Editing a minibinder against an eL8 family protein

The target is a ribosomal protein eL8/eL30/eS12/Gadd45 domain-containing protein from Hydrogenothermaceae.

Target sequence: MEKTREIDPLQRKGGRGFYICLDCLNNKQRALKKVELSKEELLNKLEKQIINQIQLGWRSRLVKIGLEDTLMQIKKGKKGIAILAKDFSDRSKRKLFNVFNGKYFYFLTKEKLGKILGKQEVGVLFIPYNRFSLKLENLLNQYLTLKGGNSSCQN

Starting binder sequence: QKERLRALIRKVERTVRAIGDEDFAREFNEIADLFNRDGADYEEVADKLFDFVMEVLETYGDDESFQDAIDDLYDVLGELAALLDEFEEEQ

This is the structural model for those sequences.
């Protein structure tokens, strides 16, 4: 188990993909050890992965942050997904949902979203549809389904 | 659009060379070949390049050894997204 992480930590080995924890080096050893992650461990990995993707998207200008920028994108006719902080205010939600009828997800608090984006607080993210938004949506669906059953909300 | 895409491909090529990952180099060459064919579909090339840059960033984004080259790819990804939006608006 740990030999895989020590030798090939999250890097590809001889090809594409992430086989480091499950099948790097002597895959027979890991199969014998049985490598199923606990629910909690899997949730932590998915959460970390979603955070990394949000940060990547922000640096690449694929993610819009804040209610004003989100509303501006929607006014321009952009379609996409939204990520709302769990503590996003009811007033701000009403402003958003007056014009937004796409999929949305609750993820983290305003303070935590702010921290990962170098801001004090972020209440909403908007991600126009593209291959990045599809990947992020799939991660969010997996995370939320595993955590509590329901994955996404539709306005 | 062709000239913007060519410039982006050249930036990606420099990063791929700096990293030295043979699998990524092979995939990059396939995309470059698609760009150079007669009657190339530049929207398809941009779309494939977008996915490719995403994979490079996911694999090497935390590797401090290549940070300067990787930082360029974040900008490339954003410009590819803008270019793909322009292709859709022509529809």
């Amino acid at each position: 188990m740990e030999k895989t992480r020590e030798i090939d930590p999250l890097q590809r080995k001889g090809g594409r993909g992430f086989y480091i924890c499950l099948d790097c080096l002597n895959n027979k050893q890991r199969a014998l050890k049985k490598v199923e992650l606990s629910k909690e461990e899997l949730l932590n990995k998915l959460e970390k992965q979603i955070i990394n993707q949000i940060q990547l998207g922000w640096r690449s200008r694929l993610v819009k942050i804040g209610l004003e920028d989100t509303l501006m994108q929607i006014k321009k006719g952009k379609k996409g997904i939204a990520i709302l902080a769990k503590d996003f205010s009811d007033r701000s939600k009403r402003k958003l949902f007056n014009v937004f009828n796409g999929k949305y997800f609750y993820f983290l608090t305003k303070e935590k979203l702010g921290k990962i984006l170098g801001k004090q607080e972020v209440g909403v993210l908007f991600i126009p549809y593209n291959r990045f938004s599809l990947k992020l949506e799939n991660l969010l669906n997996q995370y939320l389904t595993l955590k509590g059953g329901n994955s996404s909300c539709q306005n | 659009q062709k000239e913007r895409l060519r410039a982006l491909i050249r930036k990606v090529e420099r990063t791929v060379r700096a990293i030295g990952d043979e699998d990524f180099a092979r995939e990059f060459n396939e995309i470059a070949d698609l760009f150079n064919r007669d009657g190339a579909d530049y929207e398809e090339v941009a779309d494939k390049l977008f996915d490719f840059v995403m994979e490079v960033l996911e694999t090497y984004g935390d590797d401090e050894s290549f940070q300067d080259a990787i930082d360029d790819l974040y900008d490339v990804l954003g410009e590819l997204a803008a270019l793909l939006d322009e292709f859709e608006e022509e529809q």

All structures were generated by a model, and their effects on binding were predicted rather than measured.

1. The binder edits D23P/E27G/Y74R ranked far lower than the starting design, which remained the parent sequence. In the parent, Tyr74 of helix 4 lay against target Leu56 and Arg59 and made a backbone hydrogen bond with target Ser60. In helix 2, Glu27 formed a salt bridge with target Arg16, which Asp23 only grazed. The variant could not be placed reliably, so its contacts are unknown. Arginine may have been repelled by target Arg59, and proline and glycine may have weakened helix 2.

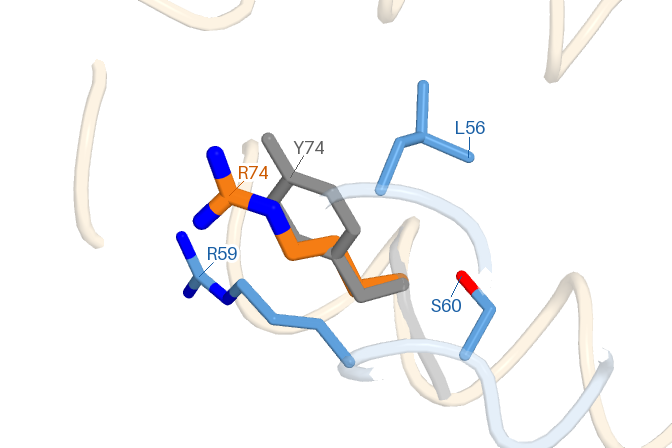
Y74R is overlaid on the parent pose, with the old side chain gray, the new one orange, and target Leu56, Arg59 and Ser60 blue. Here and below, any dashes link polar atoms that lie close in one sampled model; a bond that most other predictions lack is treated as absent in the text.

2. F24Q/D47W/D85Q left the ranking essentially unchanged, and the parent sequence was kept. In binder helix 3, Trp47 rested against target Arg131 as aspartate had, but without the salt bridge. Gln24 gave up the phenylalanine's contact with target Arg16, while position 85 traded a slight contact with target Lys78 for equally slight ones with target Tyr129 and Asn130. The lost interactions therefore seemed dispensable.

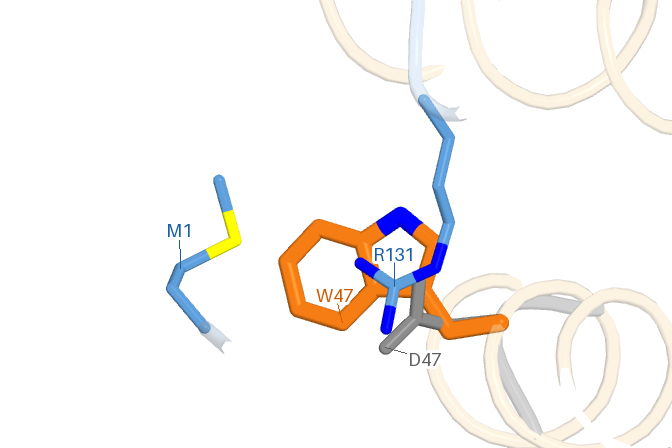
D47W is shown with target Met1 and Arg131, the parent overlaid on the new pose.

3. Y74W/L77I, both in helix 4, was predicted to destabilize the complex greatly and was dropped. Binder Tyr74 and Leu77 had together covered target Leu56, Arg59, Ser60 and Leu62. No dependable pose emerged for the variant. Although both edits look conservative, the larger indole or the β-branched isoleucine may have fitted this surface poorly.

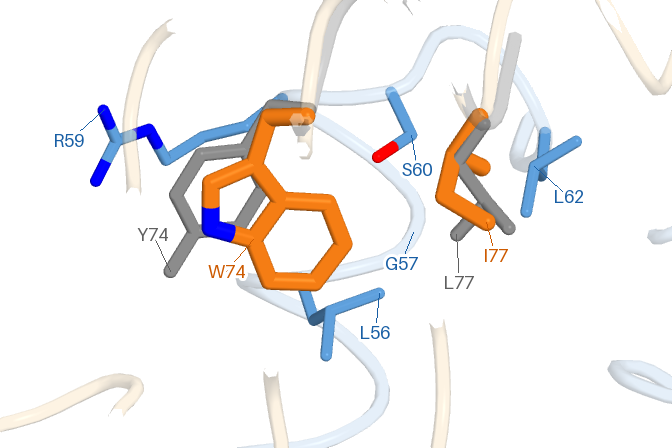
Y74W/L77I is overlaid on the parent pose near target Leu56, Arg59, Ser60 and Leu62.

4. With F24Y/E79V/A81M, the design ranked lower and was not retained. In helix 4, Met81 packed against target Leu62 and Asn130, which alanine had scarcely reached. However, Tyr24 lost contact with target Arg16, Val79 lost the glutamate's faint contact with target Arg61, and the binder shifted, parting its Phe50 from target Phe132. The added packing apparently did not repay these losses.

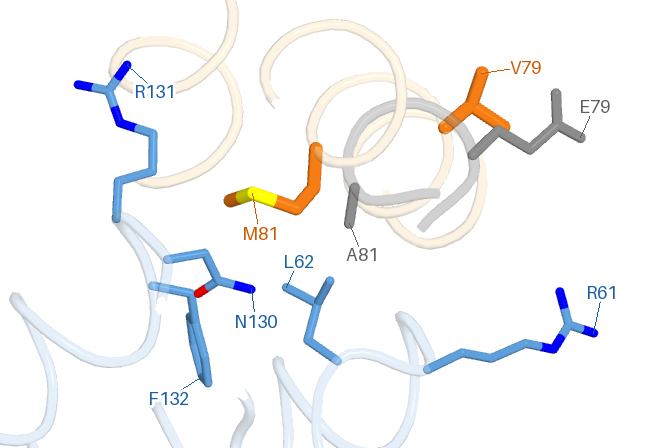
A81M and E79V appear with target Arg61, Leu62, Asn130, Arg131 and Phe132.

5. E58W/T59W, in helix 3, was predicted to destabilize the complex, so the parent sequence stood. Binder Glu58 had made a hydrogen bond to target Gln53 and a salt bridge with target Lys135. In an altered pose, Trp58 instead lay against target Gln49 and Asn52 and made a backbone hydrogen bond with target Lys3. Position 59, previously free of the target, now met its Lys3 and Thr4. These aromatic contacts may have been a poor exchange for well-matched polar ones.

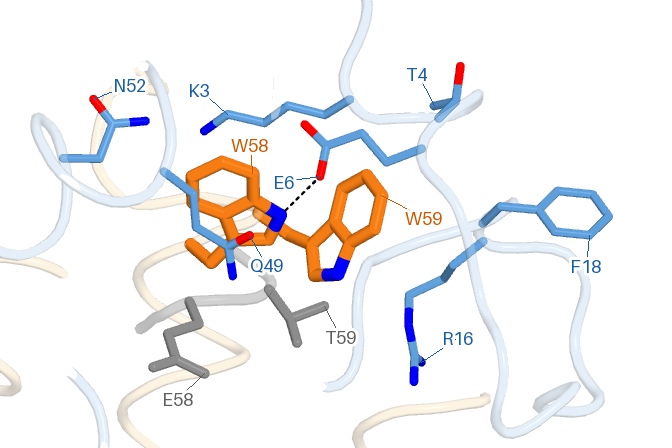
E58W/T59W is shown among target residues including Lys3, Thr4, Gln49 and Asn52.

6. F50M/Y74H ranked higher and became the parent sequence. Binder His74 preserved the tyrosine's contacts and added a hydrogen bond to target Ser60, plausibly because its compact ring offers nitrogens suited to a hydroxyl partner. In helix 3, Met50 lay against target Asn130 and Arg131, whereas phenylalanine had met Arg131 and Phe132. The pose shifted, bringing binder Met54 onto target Arg131 and taking binder Asp47 off it. Either edit, or both, could have produced the gain.

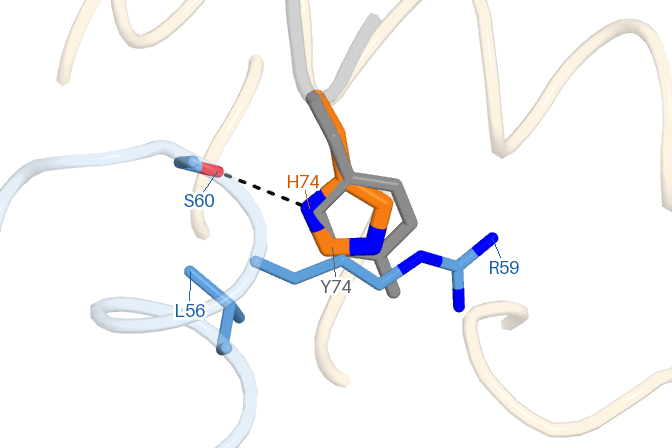
Y74H is shown beside target Leu56, Arg59 and Ser60.

7. I31V/G61Q/E86D was predicted to stabilize the complex, and all three edits were carried forward. In the loop after helix 3, Gln61 lightly brushed target Asn52, Leu56 and Arg59, where glycine had brushed only Arg59. Binder Asp47 and Asp51 also gained packing against target Arg131. Positions 31 and 86 made no lasting target contact before or after, and these modest changes did not reveal which edit mattered.

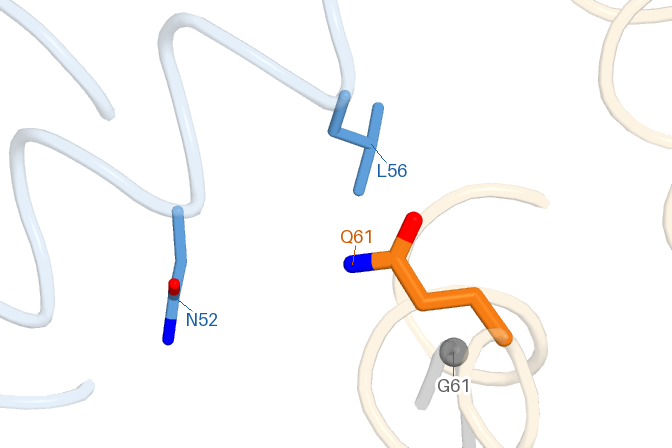
G61Q appears with target Asn52 and Leu56.

8. K11R/E30A ranked about level with the parent sequence and was not adopted. Neither position, in helices 1 and 2 respectively, engaged the target in either form. Elsewhere, binder Glu58 and Gln61 gained packing against target Gln53 and Leu56 respectively, and binder Met50 left target Leu62, with no evident net benefit.

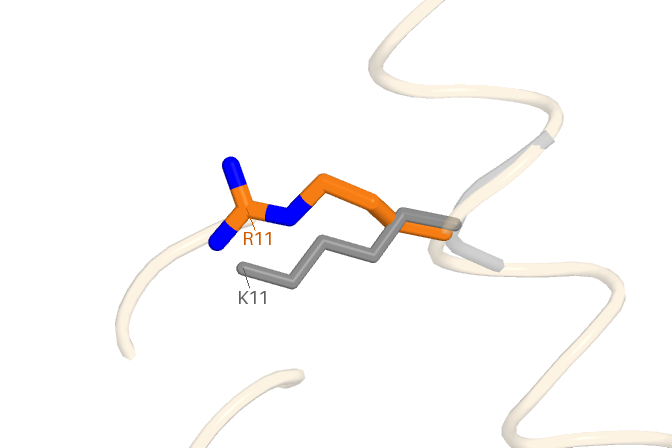
K11R is shown with the parent overlaid on the new pose and no target residue nearby.

9. After E55V/Q61E/H74K, the design ranked far lower, and the edits were discarded. The parent's Glu55, in helix 3, had formed a salt bridge with target Arg30, which valine cannot do. Lys74 replaced the ring bonded to target Ser60 with a positive charge near target Arg59, and Glu61 put a charge in the lightly contacting loop. With no trustworthy pose the cause remained uncertain, though repulsion at position 74 would also fit trial 1.

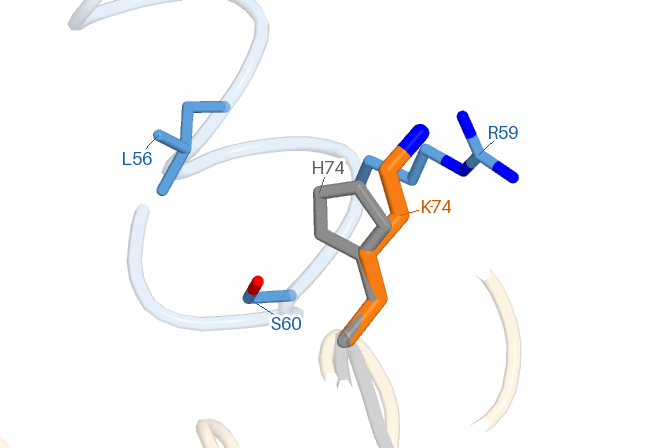
H74K is overlaid on the parent pose beside target Leu56, Arg59 and Ser60.

10. D51Q/M54W/D75Q was predicted to destabilize the complex severely and was rejected. In helix 3, Trp54 kept the methionine's contacts with target Arg131 and Phe132, reached target Leu56 and Lys135, and hydrogen-bonded to target Gln53. Yet the glutamines removed the salt bridges from binder Asp51 to target Arg131 and from binder Asp75 to target Arg61. Binder Met50 also left target Asn130 and Arg131. Lost charge pairing, crowding by the indole, or both may have outweighed the wider contact.

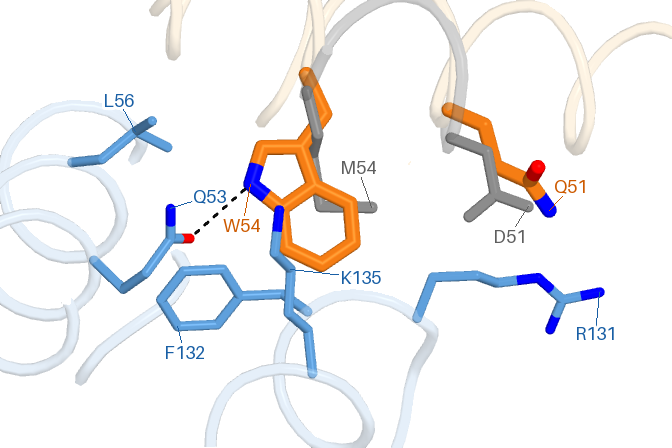
M54W and D51Q are shown with target Gln53, Leu56, Arg131, Phe132 and Lys135.

11. E58L/L77F/D85S ranked far lower, leaving the parent sequence in place. Binder Phe77 extended the leucine's packing to target Leu56 and Phe132. Leu58 also met target Leu56, but forfeited the glutamate's bonds to target Gln53 and Lys135, and Ser85 lost the salt bridge that Asp85 by now made with target Lys78. The binder moved as well. As in trial 5, hydrophobic contact did not seem to make up for polar pairing.

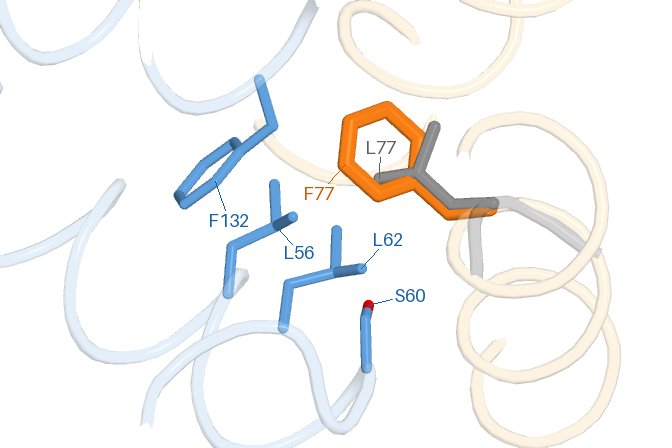
L77F appears with target Leu56, Ser60, Leu62 and Phe132, the parent overlaid on the new pose.

12. For M54Y/E55I/D85N the prediction was strong destabilization, and the edits were set aside. The variant had no reliable placement. Its neutral Ile55 and Asn85 could not have kept the parent's salt bridges with target Arg30 and Lys78, and a rigid tyrosine may have fitted target Arg131 and Phe132 less well than the flexible Met54 had.

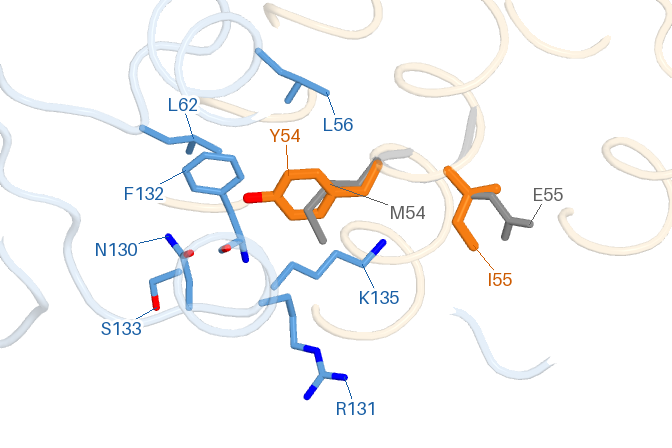
M54Y/E55I is overlaid on the parent pose near target residues including Leu56, Arg131, Phe132 and Lys135.

13. The combination K11R/Y42L/D62F ranked higher and was taken as the new parent sequence. In the binder loop, Phe62 settled against target Asn52, where aspartate had made no lasting contact. Neighboring Gln61 gained a hydrogen bond to the backbone of that asparagine. Positions 11 and 42 stayed clear of the target, and the other packing changes repeated those of trial 8, in which K11R had brought no evident gain. Better anchoring of the loop is thus a reasonable explanation, although D62F was not tested alone.

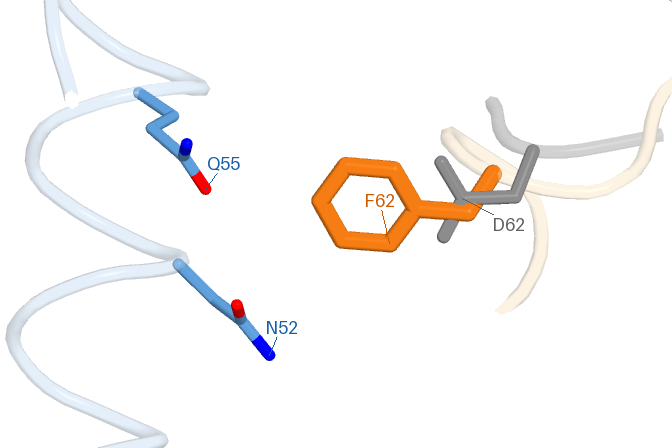
D62F is shown beside target Asn52 and Gln55.

14. K2R/E22R/D33R made no appreciable difference to the ranking and was not kept. These sites in binder helices 1 and 2 had no stable contact with the target before or after, which probably explains why even charge reversals were tolerated.

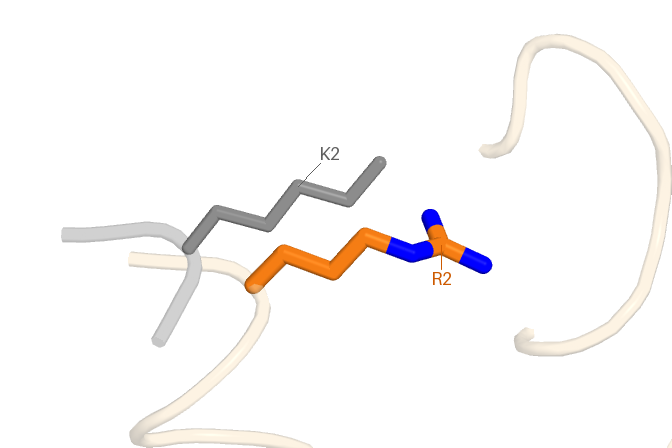
K2R is shown with no target residue close enough to draw.

15. E27I/Q61F/D75P was predicted to destabilize the complex greatly, and the parent sequence was retained. Binder Phe61 lay against target Gln55, Leu56 and Arg59 but lacked the glutamine's hydrogen bond to target Asn52. Pro75 removed the salt bridge with target Arg61 and may have distorted helix 4. In the shifted pose, binder His74 lost its packing against target Leu56 and a hydrogen bond to target Arg59. Position 27 had already left the interface and probably mattered less.

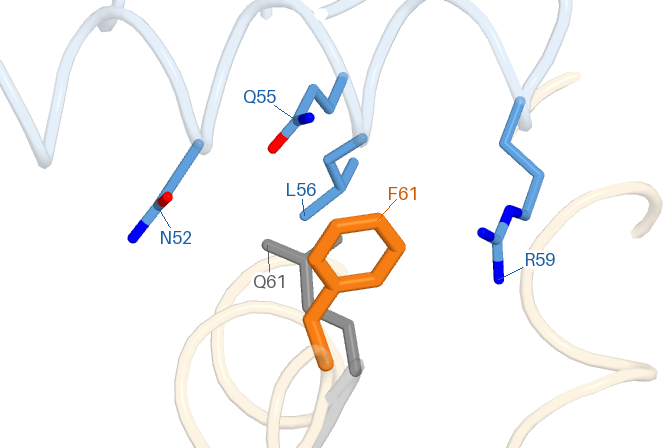
Q61F appears with target Asn52, Gln55, Leu56 and Arg59, the parent overlaid on the new pose.

16. The helix 3 edits M50L/E55S/L57D ranked far lower and were dropped. No convincing arrangement of the complex was found. Binder Leu57 had rested on target Leu56, so aspartate may have forced a charge against a hydrophobic surface. Leucine at position 50 could also have disturbed the methionine's fit to target Asn130 and Arg131, whereas Glu55 by then only skimmed target Lys135.

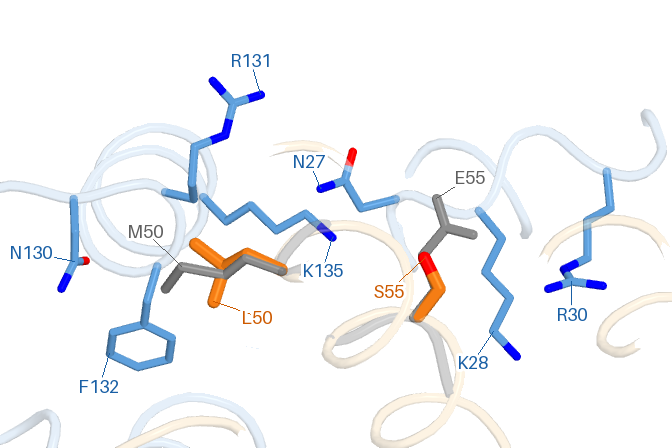
M50L/E55S is overlaid on the parent pose near target residues including Arg30, Asn130, Arg131 and Lys135.

17. F24Y/E58G/Q61V was predicted to be strongly destabilizing and was not carried forward. Gly58 made a backbone hydrogen bond with target Asn52 but lost the glutamate's links to target Gln53 and Lys135. Val61 kept only glancing contacts, and position 24 had no stable contact in either form. As the pose changed, binder Asp51 lost its salt bridge with target Arg131 and binder Phe62 left target Asn52. The polar side chains at 58 and 61 may therefore have helped hold the binder in register.

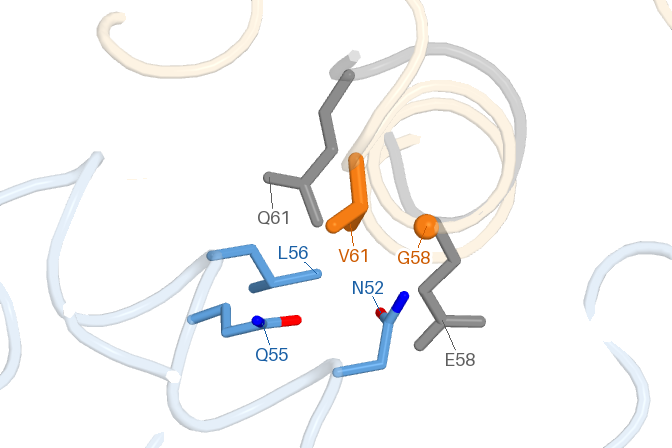
E58G/Q61V is shown with target Asn52, Gln55 and Leu56, the parent overlaid on the new pose.

18. V12T/V16L, in helix 1, ranked about the same, and the parent sequence stood. Neither the old nor the new side chains engaged the target. Binder Glu58 gained contact with target Asn27, including a hydrogen bond, while binder His74 lost its hydrogen bond to target Arg59. These changes were presumably minor or offsetting.

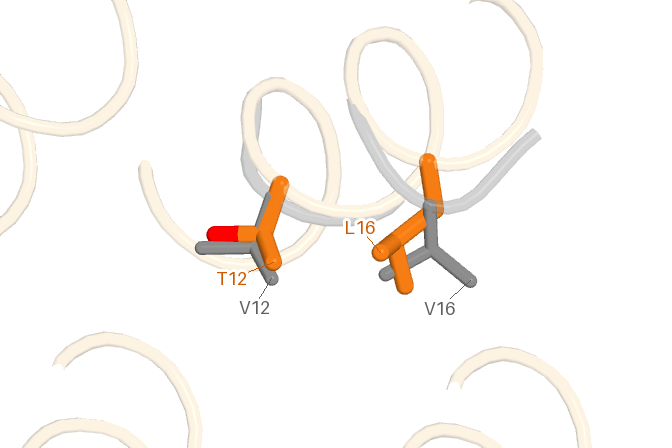
V12T/V16L is shown with no target residue close enough to draw.

The best design was that of trial 13, carrying K11R/I31V/Y42L/F50M/G61Q/D62F/Y74H/E86D. It ranked far higher than the starting design, and its interface was predicted with confidence.

Final binder sequence: QKERLRALIRRVERTVRAIGDEDFAREFNEVADLFNRDGADLEEVADKLMDFVMEVLETYQFDESFQDAIDDLHDVLGELAALLDDFEEEQ

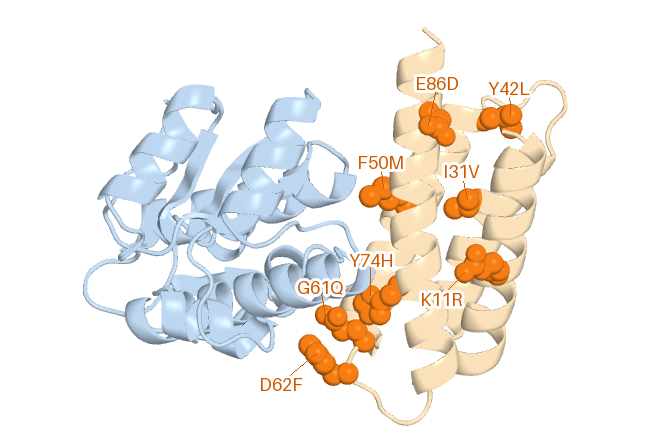
The final complex is shown with the target pale blue, the binder pale orange and the side chains that differ from the start as orange spheres.

The predictions favor a binder that meets this target with helix 3, helix 4 and the loop between them, using acidic side chains against the target's basic ones. Binder Asp51, Glu58, Asp71, Asp75 and Asp85 paired with target Arg131, Lys135, Arg59, Arg61 and Lys78, respectively. Among them, medium-sized hydrophobic residues are favored: methionines at 50 and 54 along target Asn130 to Phe132, and leucines at 57 and 77 against target Leu56 and Leu62. The best design also had a compact, hydrogen-bonding ring at 74 beside target Ser60, with an amide at 61 and an aromatic ring at 62 beside target Asn52.

The predictions disfavor positive charge or tryptophan at binder position 74, aromatic bulk at 54 or 77, charge at 57, and the loss of Glu58, Gln61 or Asp75. Each of these warnings is an inference from edits made in combination. Edits confined to sites away from the interface changed little, and extra packing generally did not compensate for lost salt bridges and hydrogen bonds.